Substitutions in a nanobody designed against a PqqD family protein

The target was a PqqD family protein from the Bacillus cereus group.

Target sequence: MIIRQNDMVSSTIHDEEVVLLDMSKEIYYGLEGATMLLWNELSDGPVDTIKILEKWKSKYDHSEEEVEHIFSQSLHELTSRDLVVIDT

Starting nanobody, numbered sequentially along the chain: QVQLQESGGGLVQPGGSLRLSCIASGRTISTYAVGWFRQVPGKERTFVSGIGRSGGSTYYVNSVKGRFTISRDRAKNTVYLQMNSLKPEDTAVYYCAALSKSDSGPYWGQGTQVTVSS

Modelled complex:
Amino acid sequence: MIIRQNDMVSSTIHDEEVVLLDMSKEIYYGLEGATMLLWNELSDGPVDTIKILEKWKSKYDHSEEEVEHIFSQSLHELTSRDLVVIDT
Amino acid sequence: QVQLQESGGGLVQPGGSLRLSCIASGRTISTYAVGWFRQVPGKERTFVSGIGRSGGSTYYVNSVKGRFTISRDRAKNTVYLQMNSLKPEDTAVYYCAALSKSDSGPYWGQGTQVTVSS
């Protein structure tokens, strides 16, 4: 599936976290760890989740099942808050 | 930074229409997310409608869907809110706000009064 950052959301990047502002909800979020990494994968526009997941499986020294779980949790956190949008 | 000025408010009967303008200066509006907000005295300012910085996505609260339309004119550096089928509960001061991809907080206009009275 293709995902992108919500275009009403701004981000301010620090070394170990990203602070987001959702203008439409007037809510700030702090992202760290895998959720921040997933957010940053989308900095240059929409990306296919399959490509992100393949990149993570090759880059991180974890089982494929653990990488898939971490990815799924990170994606759910971002989409459930409308910070990331799923394009069909 | 970017400076915003709202215009187009006024007094209108229920069922009437108004078009609000948010004119930007100091920067081009084309790379900003722009939102319209409204505030009734004694209450917090609330989101009404927005247009994303990518130029395509528009957002509306449920109470205005189908009645209000947000649009952008890049050549005039302006964002509009077309307000149709106005109701007394739409009475408020309307503010525009702009937020770039990397801003930590929005830039606000001064507000324009909209009054819907029978």
């Amino acid at each position: 599936m293709i995902i992108r950052q919500n275009d009403m959301v701004s981000s301010t990047i620090h070394d170990e976290e990203v602070v987001l502002l959702d203008m439409s909800k007037e809510i700030y979020y702090g992202l760290e760890g895998a959720t921040m990494l997933l957010w940053n994968e989308l900095s240059d526009g929409p990306v296919d989740t399959i490509k992100i997941l393949e990149k993570w499986k090759s880059k991180y020294d974890h089982s494929e099942e653990e990488v898939e779980h971490i990815f799924s949790q990170s994606l759910h956190e971002l989409t459930s808050r409308d910070l990331v949008v799923i394009d069909t | 930074q970017v400076q915003l000025q709202e215009s187009g408010g006024g007094l209108v009967q229920p069922g009437g229409s108004l078009r609000l303008s948010c004119i930007a200066s100091g920067r081009t509006i084309s790379t900003y997310a722009v939102g319209w907000f409204r505030q009734v005295p004694g209450k917090e300012r609330t989101f009404v409608s927005g247009i994303g910085r990518s130029g395509g996505s528009t957002y509306y609260v449920n109470s205005v869907k189908g009645r209000f339309t947000i649009s952008r004119d890049r050549a005039k550096n302006t964002v509009y809110l077309q307000m149709n089928s106005l109701k007394p509960e739409d009475t408020a001061v309307y503010y525009c706000a702009a937020l770039s991809k990397s801003d930590s907080g929005p830039y606000w206009g001064q507000g324009t009064q909209v009054t819907v009275s029978s």

All structures and binding outcomes described here were predicted computationally, and none was measured experimentally.

Trial 1. In CDR3, Leu99 was changed to Ile and Ser100 to Asn. Leu99 had packed against target Ser10, Leu21 and Met23, while Ser100 had grazed Ser10. The pair was expected to reduce affinity, so the starting nanobody remained the parent sequence. No reliable complex was obtained. Branching nearer the backbone may have spoiled the leucine's fit, although Asn100 could also have been responsible.

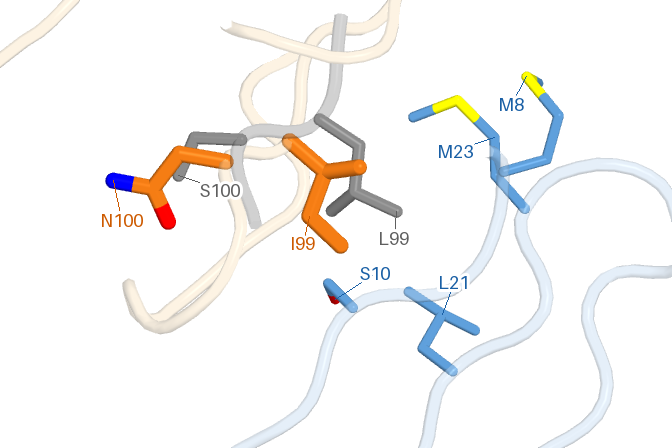
Leu99 to Ile and Ser100 to Asn, with old side chains gray, new ones orange, and target Met8, Ser10, Leu21 and Met23 blue. These views use one predicted model apiece and draw its polar contacts as dashes; the description keeps to bonds found in a majority of the models.

Trial 2. Lys101 to Pro replaced a CDR3 residue that had formed a backbone-to-backbone hydrogen bond with target Ser11 and also bonded to the backbone of Ser43. The variant was predicted to bind far more weakly and could not be placed with confidence. Proline lacks an amide hydrogen and restricts the backbone, so it probably disrupted the pairing with this target strand.

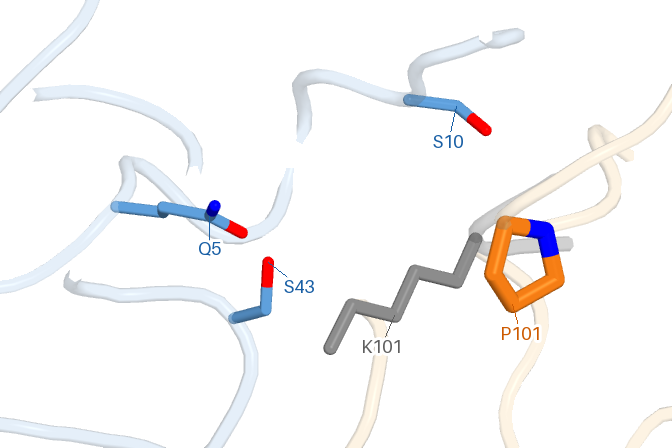
Lys101 to Pro, with target Gln5, Ser10 and Ser43.

Trial 3. Ala33 to Leu in CDR1 was combined with Pro106 to Arg in CDR3. The alanine had rested against target Met8, and the proline had lightly touched Leu21 and Met23. The modelled interface deteriorated sharply, leaving no dependable pose. Crowding at Met8 and a new charge beside hydrophobic residues were both plausible causes.

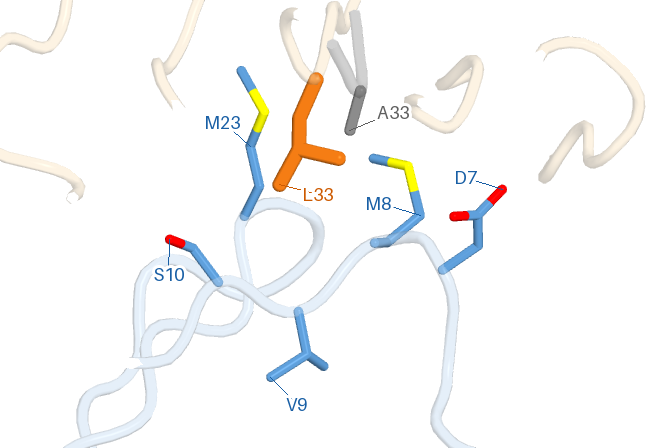
Ala33 to Leu, with target Asp7, Met8, Val9, Ser10 and Met23.

Trial 4. Ser57 to Thr in CDR2 accompanied Pro106 to Ile. Both original residues had made marginal contacts, the serine with target Arg4 and Asp7 and the proline with Leu21 and Met23. The substitutions were expected to enhance affinity, and both entered the parent sequence. Thr57 remained peripheral, whereas Ile106 packed against Leu21 and Met23. Target Glu26 also gained a salt bridge with framework Arg45 and packing from Trp108. Better coverage of the hydrophobic patch was a likely reason, though neither substitution was tested alone.

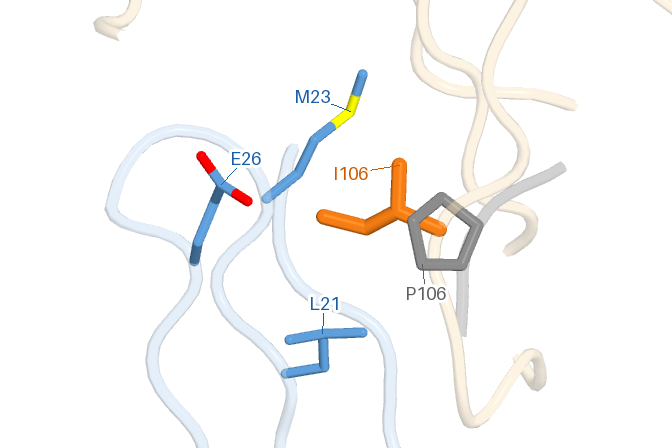
Pro106 to Ile, with target Leu21, Met23 and Glu26.

Trial 5. Ser100 and Ser104 in CDR3 were each changed to Gly. The first had brushed target Ser10, and the second had hydrogen-bonded through its backbone to Tyr28. Predicted affinity was essentially unchanged, and the parent sequence was retained. Both contacts persisted, suggesting that neither needed a serine side chain.

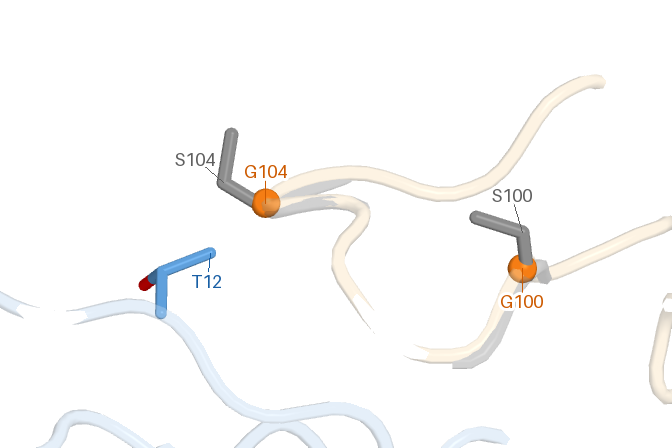
Ser100 to Gly and Ser104 to Gly, with target Thr12.

Trial 6. Ser54 to Lys in CDR2 was paired with Lys101 to Ser. Ser54 had just reached target Asp7, while Lys101 had bonded to the backbones of Ser11 and Ser43. Much weaker binding was predicted, with no reliable placement. Serine can still make backbone hydrogen bonds, so the lysine side chain at 101 may itself have mattered, but an effect of Lys54 could not be excluded.

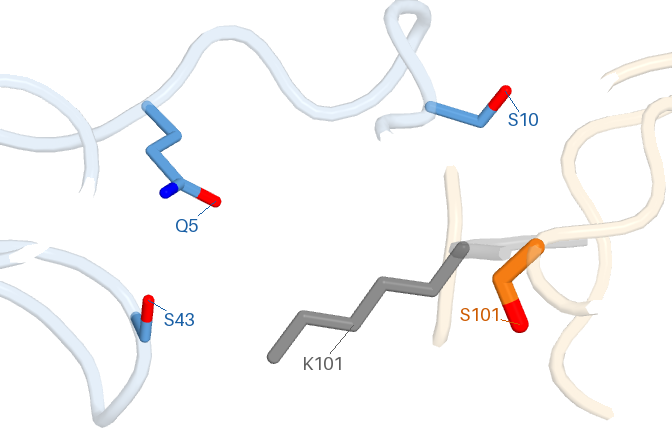
Lys101 to Ser, with target Gln5, Ser10 and Ser43.

Trial 7. The substitutions were Arg53 to Lys in CDR2 and Gly105 to Ala in CDR3. Arg53 had packed against target Asp7 and hydrogen-bonded to the backbones of Asp7 and Val9, while Gly105 had skimmed Leu21 and Tyr28. The modelled interface deteriorated greatly, and its geometry became uncertain. Lysine kept the charge but may have been unable to reproduce the hydrogen bonds of arginine's guanidinium group. The contribution of Ala105 was not isolated.

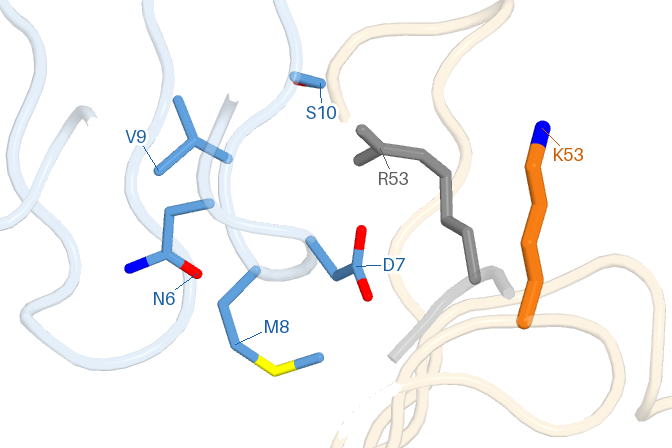
Arg53 to Lys, with target Asn6 through Ser10.

Trial 8. Gly52 to Arg in CDR2 was made alongside Ser102 to Gln in CDR3. Gly52 had lightly contacted target Asp7 and Met8, as Ser102 had Ser10, Ser11 and Thr12. This combination was expected to reduce affinity severely. No trustworthy complex emerged, possibly because a long arginine could not fit where there had been no side chain.

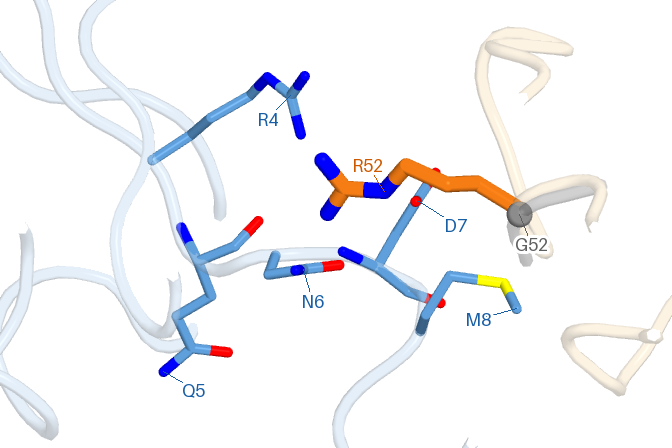
Gly52 to Arg, overlaid on the parent pose, with target Arg4 through Met8.

Trial 9. Ile51 to Val shortened a CDR2 residue that had only grazed target Met8. The variant was predicted to bind more tightly and became the parent sequence. Val51 made the same faint contact, so the contacts did not explain the gain.

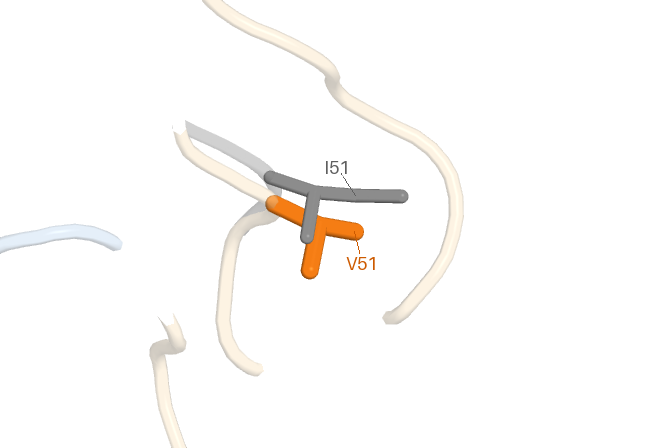
Ile51 to Val, with no target residue near enough to be drawn.

Trial 10. Gly105, at the edge of target Leu21 and Tyr28, was changed to Ser. The modelled interface neither improved nor deteriorated appreciably, and the substitution was not kept. Ser105 touched the same residues just as lightly, implying room for a side chain but little benefit from this one.

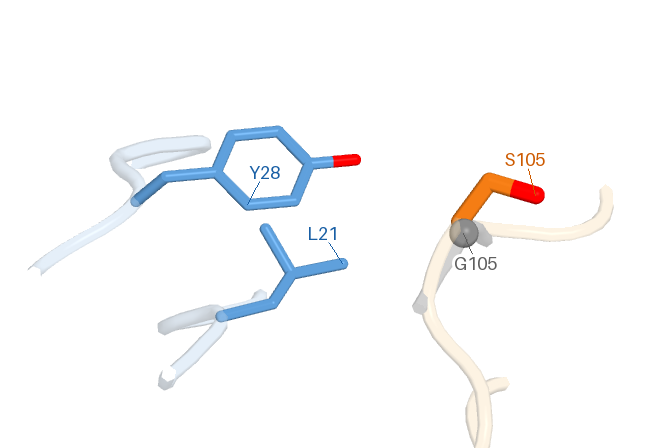
Gly105 to Ser, with target Leu21 and Tyr28.

Trial 11. Val51 was returned to Ile, and Gly52 was changed to His. Both had been in slight contact with target Met8, and Gly52 also with Asp7. Predicted affinity fell steeply, and the nanobody could not be reliably positioned. Since Ile51 had supported a defined complex earlier, crowding by the histidine ring was the likelier main cause.

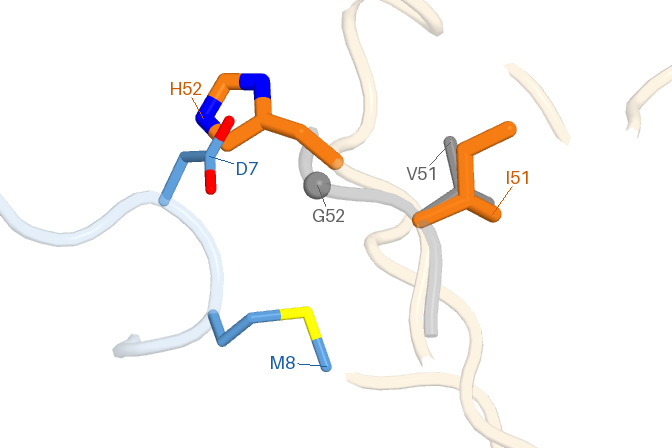
Val51 to Ile and Gly52 to His, overlaid on the parent pose, with target Asp7 and Met8.

Trial 12. Gly52 to Ala was combined with Ser54 to Leu. Both original residues had skirted target Asp7, with Gly52 also near Met8. The variant was predicted to bind much more weakly and gave no convincing pose. Even a methyl group may have been too large at 52, or the loop may have needed glycine's backbone freedom. Loss of Ser54, shared with trial 6, was another possible cause.

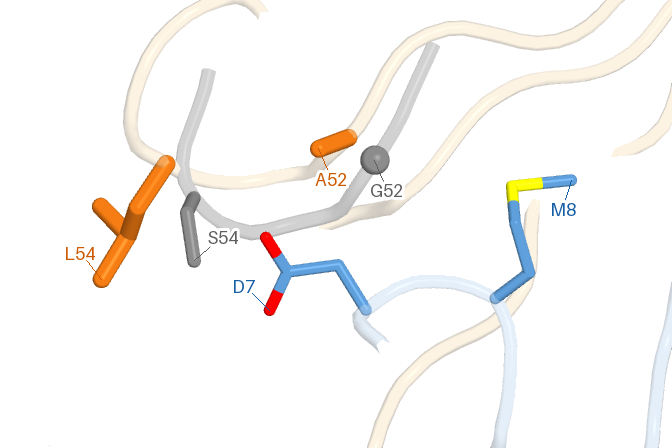
Gly52 to Ala and Ser54 to Leu, with target Asp7 and Met8.

Trial 13. Ala98 to Leu and Ser102 to Tyr enlarged two CDR3 residues. Ala98 had scarcely reached target Met23, and Ser102 had lain loosely along Ser10 through Thr12. A large reduction in affinity was expected. The bound arrangement was unresolved, but added bulk at either site could have displaced the loop from the target strand.

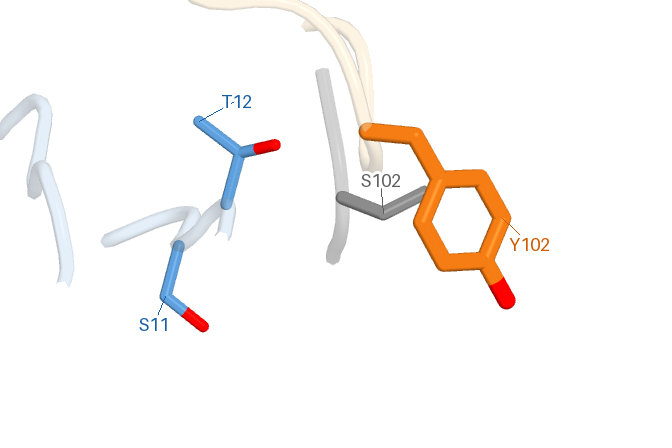
Ser102 to Tyr, with target Ser11 and Thr12.

Trial 14. Ser100 to Gly was paired with Ser102 to Thr. Both serines had brushed target Ser10, and Ser102 also Ser11 and Thr12. The modelled interface improved, and both substitutions were carried into the parent sequence. The light contacts were unchanged and offered no explanation. Threonine's preference for an extended backbone may have steadied the neighboring strand pairing, alone or together with Gly100, which had been part of a neutral pair in trial 5.

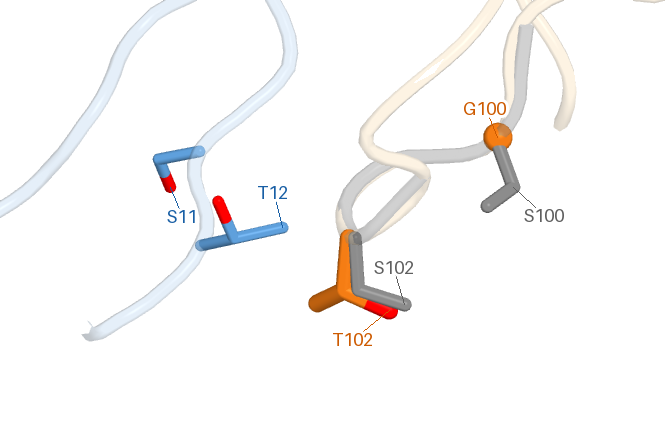
Ser100 to Gly and Ser102 to Thr, with target Ser11 and Thr12.

Trial 15. Ala33, which by then packed against both Met8 and Met23 of the target, was changed to Tyr. This single substitution was expected to reduce affinity greatly, and it yielded no reliable complex. The space beside the two methionines apparently suited a methyl group but not an aromatic ring, consistent with the crowding suspected for leucine in trial 3.

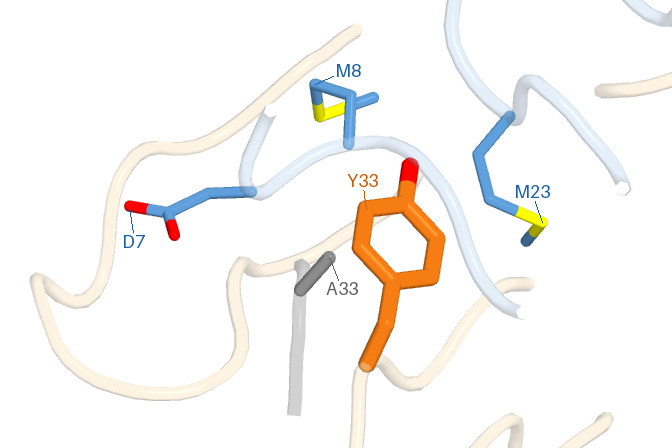
Ala33 to Tyr, with target Asp7, Met8 and Met23.

Trial 16. Leu99 to Trp replaced the side chain lying against target Ser10, Leu21 and Met23. Binding was predicted to be far weaker. Trp99 packed against Met8 and Met23 and hydrogen-bonded to the Met8 backbone, but gave up the packing with Ser10 and Leu21. Although nanobody Phe47, Ser54 and Lys101 gained contacts, Arg45 and Trp108 lost theirs with target Glu26, and Ser104 lost its bond to Tyr28. The large indole probably forced a less favorable arrangement.

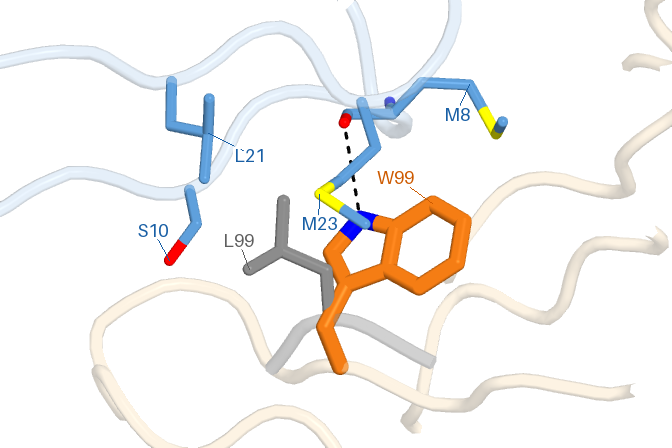
Leu99 to Trp, with target Met8, Ser10, Leu21 and Met23.

Trial 17. Ser104 to Thr was introduced with Gly105 to Phe. The Ser104 backbone had bonded to target Tyr28, and Gly105 had bordered Leu21 and Tyr28. Affinity was expected to stay about the same, so the parent sequence stood. Thr104 kept the bond and added packing against target Thr12, while Phe105 made only glancing contact. Its ring presumably remained largely outside the interface.

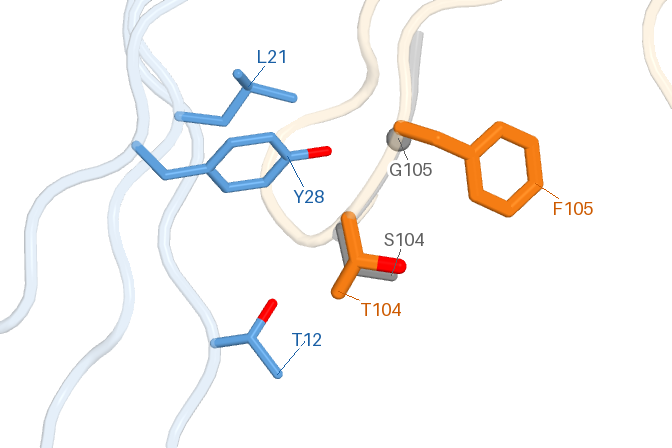
Ser104 to Thr and Gly105 to Phe, with target Thr12, Leu21 and Tyr28.

Trial 18. Ala33 to Thr was combined with Leu99 to Lys. Both original residues had packed against target Met23, with Ala33 also meeting Met8, and Leu99 meeting Ser10 and Leu21. The modelled interface deteriorated severely, and no pose could be trusted. A larger polar residue at 33, a buried charge at 99, or both probably conflicted with this mostly hydrophobic surface.

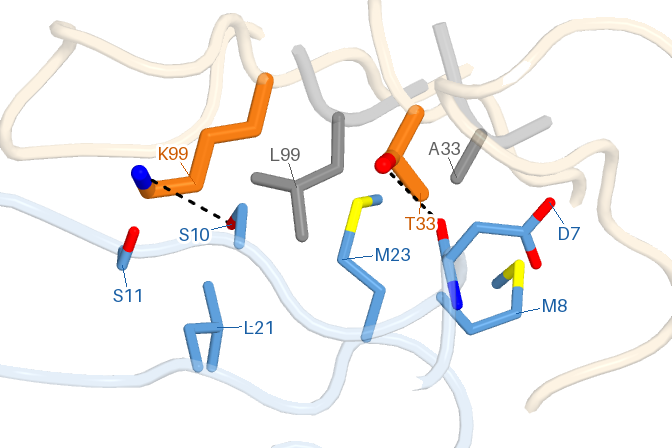
Ala33 to Thr and Leu99 to Lys, with target residues including Met8, Ser10, Leu21 and Met23.

Trial 19. Thr102 was changed to Gly and Asp103 to Thr. Thr102 had lightly touched target Ser10 through Thr12, and the Asp103 backbone had hydrogen-bonded to Ser10. The variant was predicted to bind far more weakly. Thr103 lost that bond, the backbones of Gly100 and Gly102 bonded to Ser10 instead, and Ile106 regained packing on Leu21 that had lapsed in the parent. Lys101, however, lost its backbone pairing with target Ser11, suggesting a loop rearrangement for which the new contacts could not compensate.

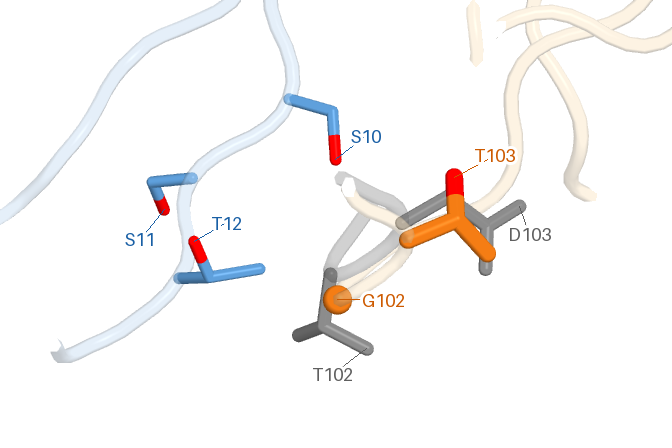
Thr102 to Gly and Asp103 to Thr, with target Ser10, Ser11 and Thr12.

The best design came from trial 14 and carried Ile51 to Val, Ser57 to Thr, Ser100 to Gly, Ser102 to Thr and Pro106 to Ile. Its interface was modelled with confidence, and it was predicted to bind far more tightly than the starting nanobody.

Final sequence: QVQLQESGGGLVQPGGSLRLSCIASGRTISTYAVGWFRQVPGKERTFVSGVGRSGGTTYYVNSVKGRFTISRDRAKNTVYLQMNSLKPEDTAVYYCAALGKTDSGIYWGQGTQVTVSS

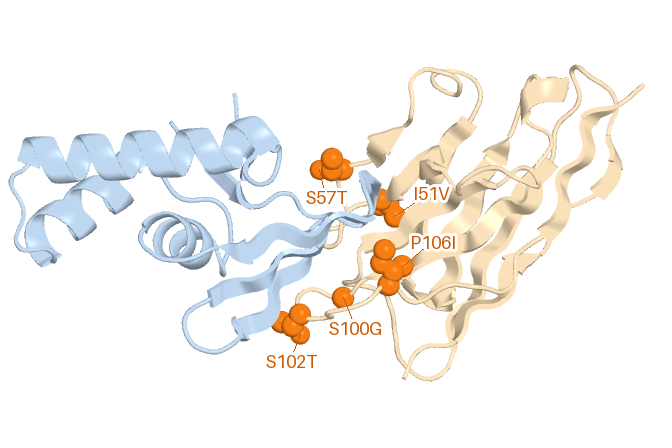
The final complex, with the target pale blue, the nanobody pale orange and the substituted side chains as orange spheres.

The predictions favored closely fitted nonpolar side chains over target Met8, Leu21 and Met23: a small Ala33, Leu99 and Ile106, supported by framework Phe37 and Phe47. Around this patch, they favored Arg53 bonding to target Gln5 and the backbones of Asn6, Asp7 and Val9, Tyr59 bonding to Asp7, and Arg45 and Trp108 engaging Glu26. In CDR3, the preferred designs preserved backbone hydrogen bonds from Lys101, Asp103 and Ser104 to target Ser11, Ser10 and Tyr28, respectively. Modest changes at the margins, such as Val51 and the Gly100 and Thr102 pair, raised predicted affinity, while positions 104 and 105 tolerated variety without benefit. The predictions disfavored large aromatic residues at 33 or 99 and proline at 101. On the less direct evidence of paired substitutions, they also disfavored replacing Gly52, Arg53 or Ser54, adding bulk at 98 or 102, and placing charge against the hydrophobic patch.